The target was phosphoglycerate mutase from Xanthomonadaceae.

Target sequence: MQTTFIVVRHAEKLAGGAEDPPLDGDGQARAQALAQTLAEVPLQAVYSTPTRRTRETAAPVAAAMGLEVRDYDPGLAPSELATMLHIRHAGDTVLLVGHSNTVPGIVTALCACPVDPLTEEDYGDLYLVRLSADGEATMERGRF

Starting minibinder sequence: MRAELERKLREHEGTYFYGFMKWIYRQLFYGSARKPAYANMSPEEREKLFQLVISLVREAAAQ

Every structure and outcome here was computed from models of the binding interface, and none was measured.

## Design 1

The first design changed the binder's phenylalanine 20 to leucine and alanine 37 to lysine. Phe20, on the second helix, had rested against target Thr83, His86, Ile87 and Leu131, and Ala37, in a loop, against target Thr108 and Ala109. The pair was predicted to be very harmful, leaving no reliable placement for the binder. Losing the aromatic ring may have mattered, but neither mutation was tested alone. The starting design remained the parent sequence.

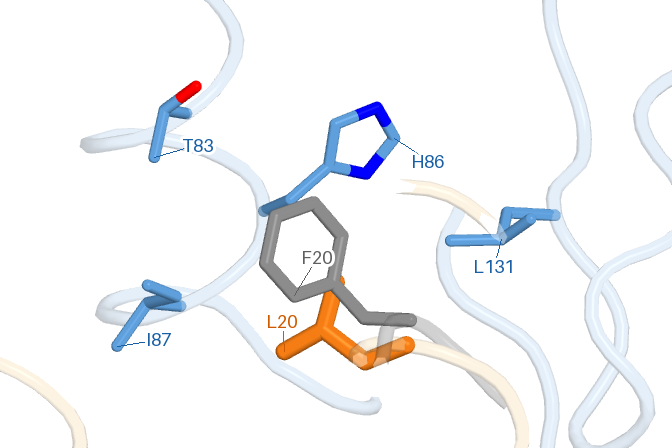
Phenylalanine 20 to leucine, with the old side chain gray, the new one orange, and target Thr83, His86, Ile87 and Leu131 blue. Dashes in these pictures mark polar contacts in a single prediction; the text goes by what most predictions agree on, which may be fewer bonds.

## Design 2

Two loop mutations followed, lysine 35 to isoleucine and tyrosine 38 to alanine. Lys35 had grazed target Ala112, while Tyr38 had lain against target Ser79, Ala109 and Ala112 and hydrogen-bonded to the Ala109 backbone. The prediction was severe harm, and the binder could not be placed with confidence. Alanine has neither tyrosine's ring nor its hydroxyl, so the loop probably lost an anchor.

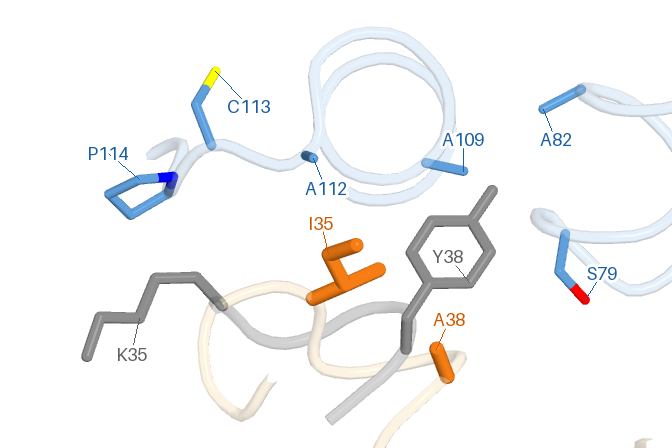
Tyrosine 38 to alanine and lysine 35 to isoleucine, near target Ser79, Ala109 and Ala112.

## Design 3

Next came tyrosine 16 to proline, on the second helix, and lysine 35 to aspartate. Tyr16 had touched target Met1 and Ala90, and Lys35 had brushed target Ala112. These mutations were predicted to be helpful, and this became the parent sequence. Pro16 kept only Met1, and Asp35 settled against Ala112. On the binder's third helix, Val57 reached target Ile87, while Lys48 lost its salt bridge to target Glu80. The binder may have seated itself differently, through either mutation or both.

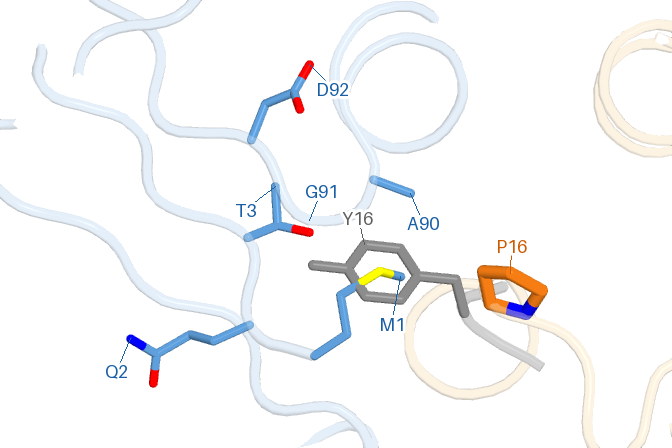
Tyrosine 16 to proline, beside target Met1, Ala90 and Gly91.

## Design 4

This design paired phenylalanine 20 to histidine with proline 36 to lysine. Phe20 had covered target Thr83, His86, Ile87 and Leu131, and the loop's Pro36 had met target Thr108, Cys113 and Pro114. Together they were predicted to be highly harmful. His20 hydrogen-bonded to target Thr3 and His86 but left Thr83 and Ile87, and Lys36 scarcely reached Thr108. The new polar bonds apparently could not replace the lost packing.

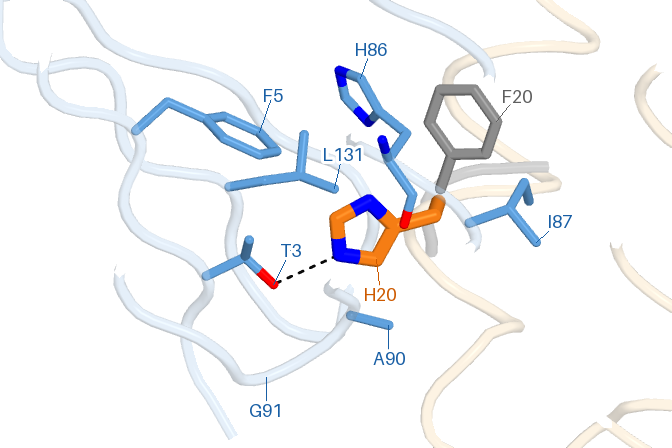
Phenylalanine 20 to histidine, among target Thr3, His86, Ile87 and Ala90.

## Design 5

Here the mutations were tryptophan 23 to leucine and leucine 56 to aspartate. From the second helix, Trp23 had spanned target Leu110, Cys111, Ala112, Leu131, Gly135 and Ala137; from the third, Leu56 had touched target Ile87. The predicted effect was very harmful. Leu23 retained only Ala112 and Leu131, and Asp56 hardly met Ile87. Leucine was probably too small for that broad patch, and aspartate ill suited to a hydrophobic neighbor.

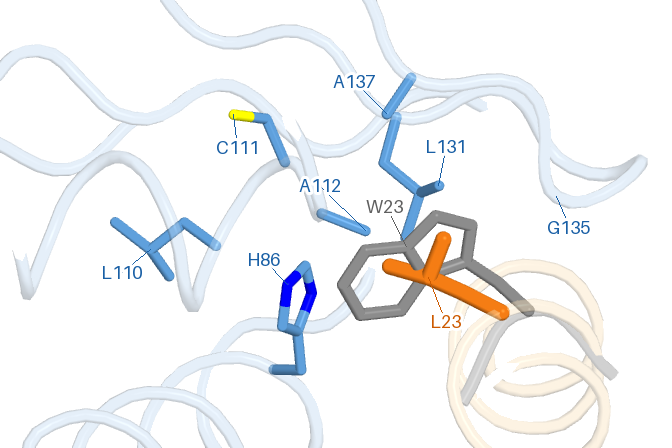
Tryptophan 23 to leucine, facing target Leu110, Ala112, Leu131 and Ala137.

## Design 6

Tryptophan 23 to arginine came with valine 57 to isoleucine. Trp23 had filled the patch around target Leu110 and Leu131, and Val57 had leaned on target Ile87. This combination was predicted to be severely harmful. No dependable arrangement emerged, so contacts could not explain it, though a charge in tryptophan's largely nonpolar site was a plausible cause.

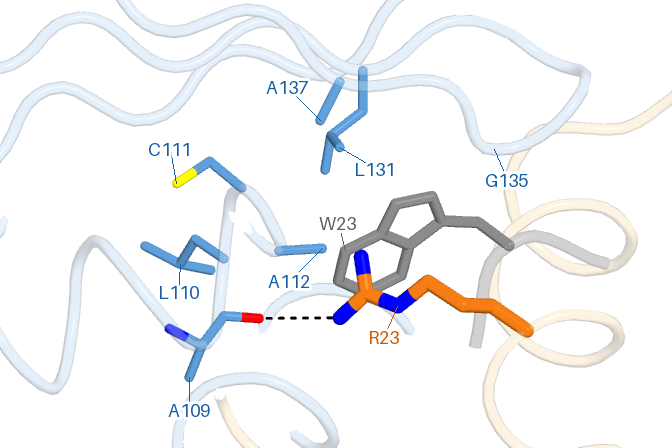
Tryptophan 23 to arginine, with target Leu110, Cys111, Ala112 and Leu131.

## Design 7

The second helix next received tryptophan 23 to histidine and arginine 26 to lysine. Trp23 had stretched between target Leu110 and Ala137, while Arg26 had hydrogen-bonded to the target's Gly135 backbone and formed a salt bridge with its Glu136. The mutations were predicted to be harmful. Lys26 preserved both interactions, whereas His23 kept only target Leu131 and Gly135, adding a hydrogen bond to the latter's backbone. That suggested the smaller ring was the larger problem.

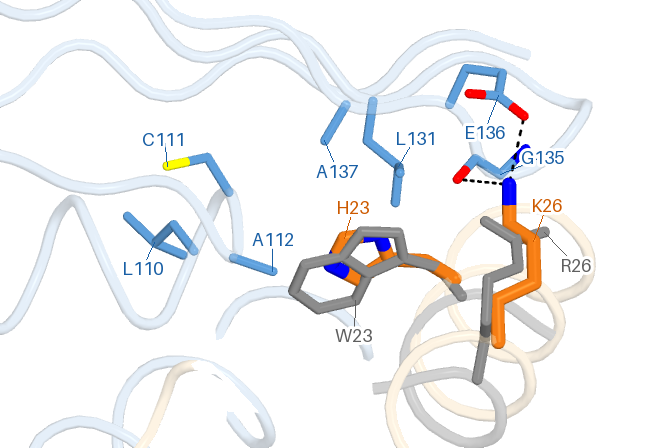
Tryptophan 23 to histidine and arginine 26 to lysine, near target Leu131, Gly135 and Glu136.

## Design 8

This design changed phenylalanine 20 to asparagine and leucine 49 to asparagine. Phe20 had sat against target Thr83, His86, Ile87 and Leu131; Leu49, on the third helix, had skimmed target Ser79 and Thr83. The result was predicted to be harmful. Asn20 hydrogen-bonded to target Thr3 and the His86 backbone, and Asn49 to Ser79 and Thr83. However, binder positions 17, 20 and 57 all lost hold of Ile87, which likely outweighed those bonds.

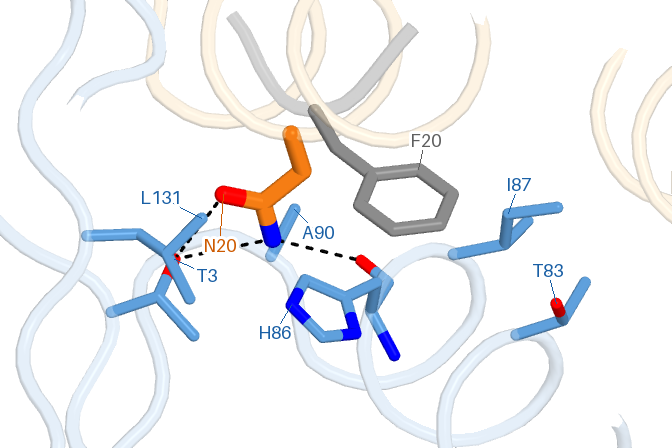
Phenylalanine 20 to asparagine, beside target Thr3, His86, Ile87 and Ala90.

## Design 9

Lysine 22 to glutamate was combined with leucine 56 to phenylalanine. Lys22, on the second helix, had just reached target Asp134, and Leu56 had rested on target Ile87. In the prediction, this was very harmful. Phe56 touched target Met84 as well as Ile87, while Glu22 only grazed target Gly135. One possible cause was repulsion between the new glutamate and the target's acidic Asp134 and Glu136.

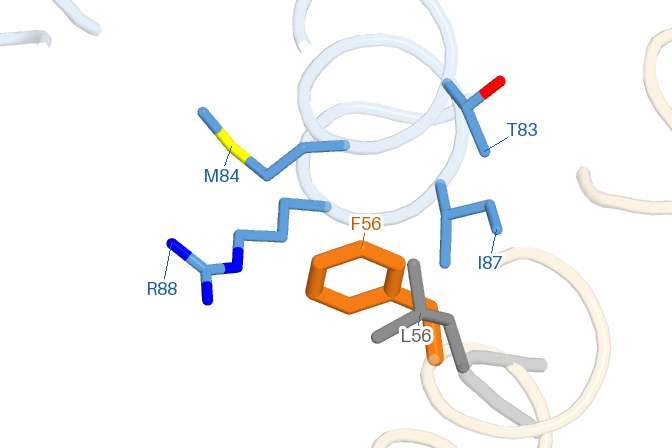
Leucine 56 to phenylalanine, opposite target Thr83, Met84, Ile87 and Arg88.

## Design 10

The next pair was alanine 37 to lysine and valine 53 to glutamine. Ala37 had contacted target Thr108 and Ala109, and Val53, on the third helix, had lightly touched target Thr83 and Ile87. These were predicted to be highly harmful, with no trustworthy placement of the binder. A longer, polar residue at 53 might have disturbed the packing near Ile87, but there were no contacts to confirm it.

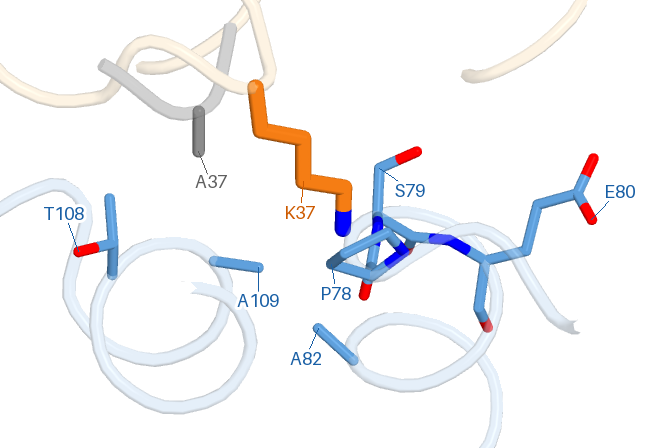
Alanine 37 to lysine, laid onto the parent sequence's pose near target Thr108 and Ala109.

## Design 11

Phenylalanine 20 to serine was tried with lysine 22 to histidine. Phe20 had occupied the patch around target His86 and Ile87, and Lys22 had brushed target Asp134. The change was predicted to be harmful. Ser20 hydrogen-bonded to the His86 backbone and His22 to that of Asp134, but serine touched only His86. It probably left too much of the ring's space empty.

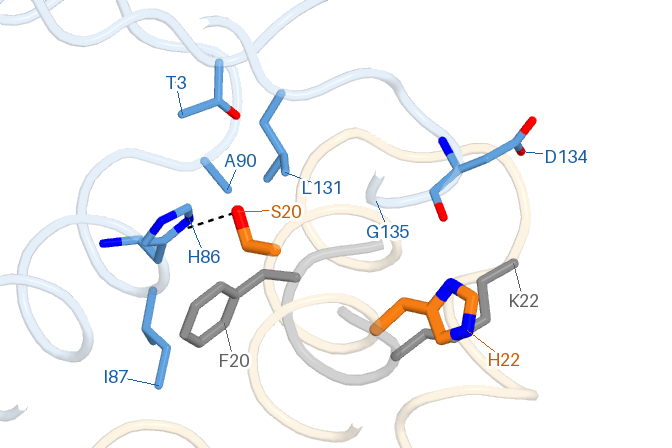
Phenylalanine 20 to serine and lysine 22 to histidine, with target His86, Ile87 and Asp134.

## Design 12

This design joined phenylalanine 20 to serine with leucine 49 to asparagine. Phe20 had met target Thr83, His86, Ile87 and Leu131, and Leu49 had grazed target Ser79 and Thr83. The predicted harm was large. Ser20 again held only His86, Asn49 again bonded to Ser79 and Thr83, and binder Pro36 lost target Thr108. Design 8 differed only in having asparagine at 20 and suffered less, perhaps because asparagine filled more of the site.

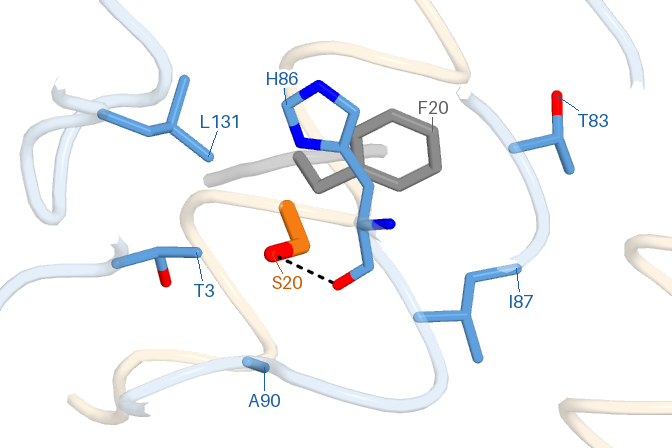
Phenylalanine 20 to serine, among target Thr83, His86, Ile87 and Leu131.

## Design 13

Lysine 22 to leucine accompanied leucine 56 to phenylalanine. Lys22 had made glancing contact with target Asp134, and Leu56 had lain against target Ile87. The pair was predicted to be harmless but no improvement, so the parent sequence stayed. Leu22 rested on Asp134, and Phe56 on target Met84 and Ile87. Design 9 differed only at position 22, which tied its penalty to glutamate and was consistent with charge repulsion.

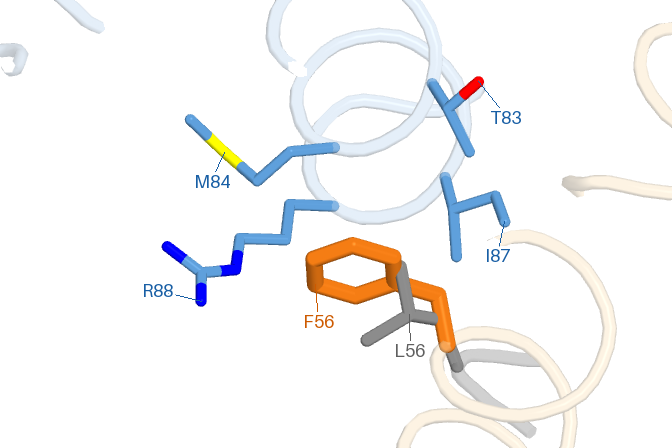
Leucine 56 to phenylalanine, beside target Met84 and Ile87.

## Design 14

Then came phenylalanine 17 to leucine and alanine 61 to glutamate. Phe17, on the second helix, had touched target Ile87 and Ala90; Ala61, on the third, had no consistent target contact. The mutations were predicted to be very helpful, and both entered the parent sequence. Leu17 kept Ile87, binder Pro16 gained Ala90, and binder Leu52 gained target Glu80 and Thr83. The smaller leucine may have let the helices sit better, although Glu61, still without a steady partner, could have acted indirectly.

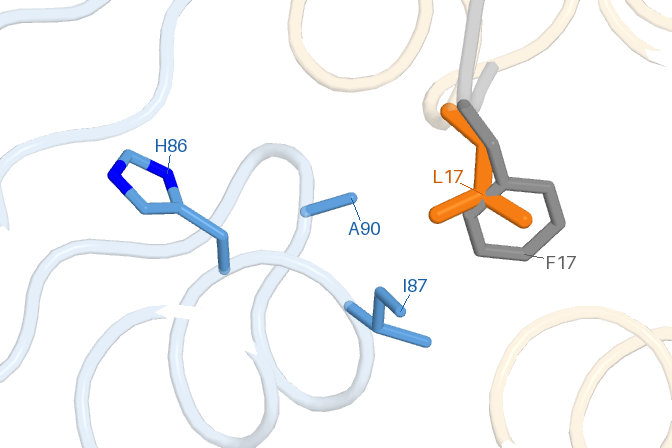
Phenylalanine 17 to leucine, near target His86, Ile87 and Ala90.

## Design 15

The new parent sequence received leucine 17 to phenylalanine and glutamate 59 to leucine. Leu17 had rested on target Ile87, and Glu59, on the third helix, had skimmed target Arg88. This was predicted to be strongly harmful. Phe17 regained target Ala90 while binder Pro16 lost it, binder Leu52 left target Glu80, and Leu59 found no lasting contact. The reversal supported a preference for leucine at 17, though the mutation at 59 may have shared the blame.

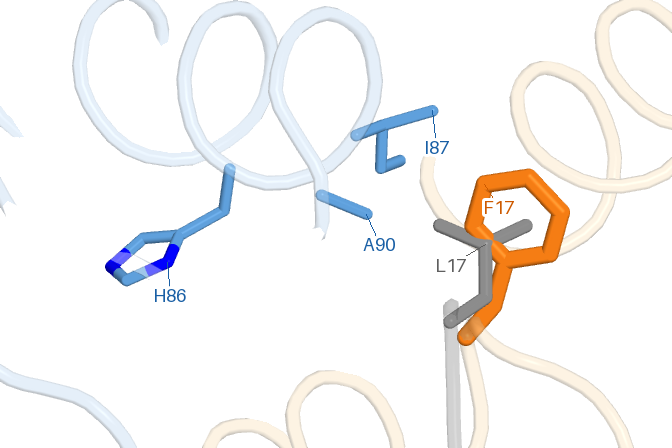
Leucine 17 to phenylalanine, facing target His86, Ile87 and Ala90.

## Design 16

Alanine 37 to glycine was paired with valine 57 to isoleucine. Ala37 had touched target Thr108 and Ala109, while Val57 by now only brushed target Ile87. Predicted to be harmless, with no real gain, the mutations were not carried forward. Gly37 made no steady contact and Ile57 remained marginal, suggesting that alanine's packing was dispensable.

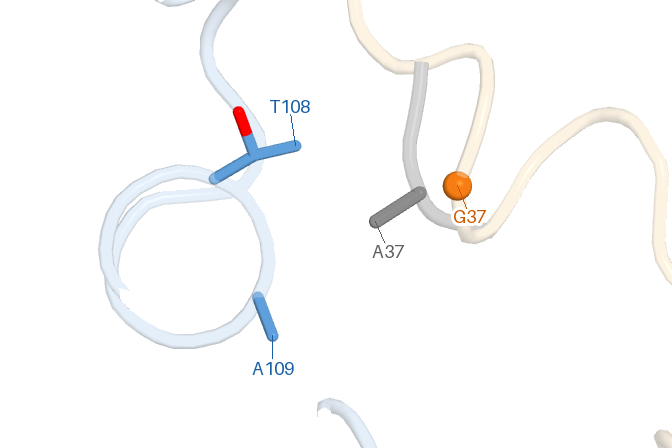
Alanine 37 to glycine, beside target Thr108 and Ala109.

## Design 17

This design changed methionine 21 to leucine and alanine 37 to lysine. Met21, on the second helix, had no regular target partner, and Ala37 had sat against target Thr108 and Ala109. The pair was predicted to be helpful and was kept. Neither new residue touched the target steadily, so direct contacts did not explain the gain. A small repositioning might have: binder Trp23 added target His86 and Ala137, and binder Arg26 bonded to the target's Asp134 backbone, although binder Tyr38 lost its hydrogen bond. Lys37 had also appeared in designs 1 and 10, whose harm therefore probably depended on the accompanying mutations or the earlier parent sequences.

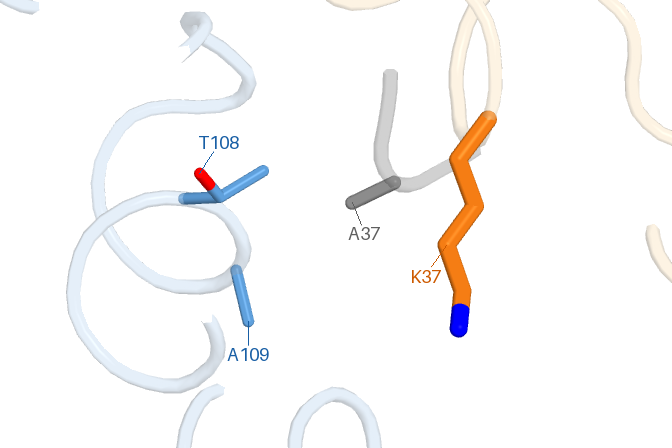
Alanine 37 to lysine, with target Thr108 and Ala109.

## What the predictions favored

Design 17 was the best overall, predicted to be far better than the start. It carried tyrosine 16 to proline, phenylalanine 17 to leucine, methionine 21 to leucine, lysine 35 to aspartate, alanine 37 to lysine and alanine 61 to glutamate.

Final sequence: MRAELERKLREHEGTPLYGFLKWIYRQLFYGSARDPKYANMSPEEREKLFQLVISLVREAEAQ

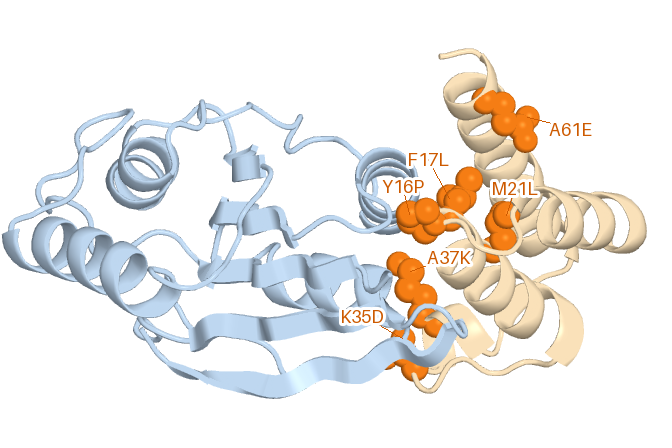
The whole final complex, with the target pale blue, the binder pale orange, and side chains that differ from the start as orange spheres.

In this confidently modelled interface, the predictions favored large aromatic residues on the binder's second helix: Phe20 against target His86 and Ile87, and Trp23 across the patch around target Leu110, Ala112 and Leu131. Every design that replaced either fared worse, though always with a second mutation present. Nearby, leucine appeared preferable to phenylalanine at binder position 17.

Around that core, the binder's Arg26 supplied a positive charge for target Glu136, its Tyr38 lay against target Ser79 and Ala109, and its Arg34 and Asp35 made backbone hydrogen bonds to target Ala112. Hydrophobic residues at binder positions 52, 56 and 57 covered the target helix bearing Thr83, Met84 and Ile87, while position 37 needed no steady contact.

The predictions argued against glutamate at binder position 22, near the target's acidic residues, and less certainly against polar residues at 53 and 56. Above all, they disfavored smaller or more polar side chains at 20 and 23, even when those brought new hydrogen bonds.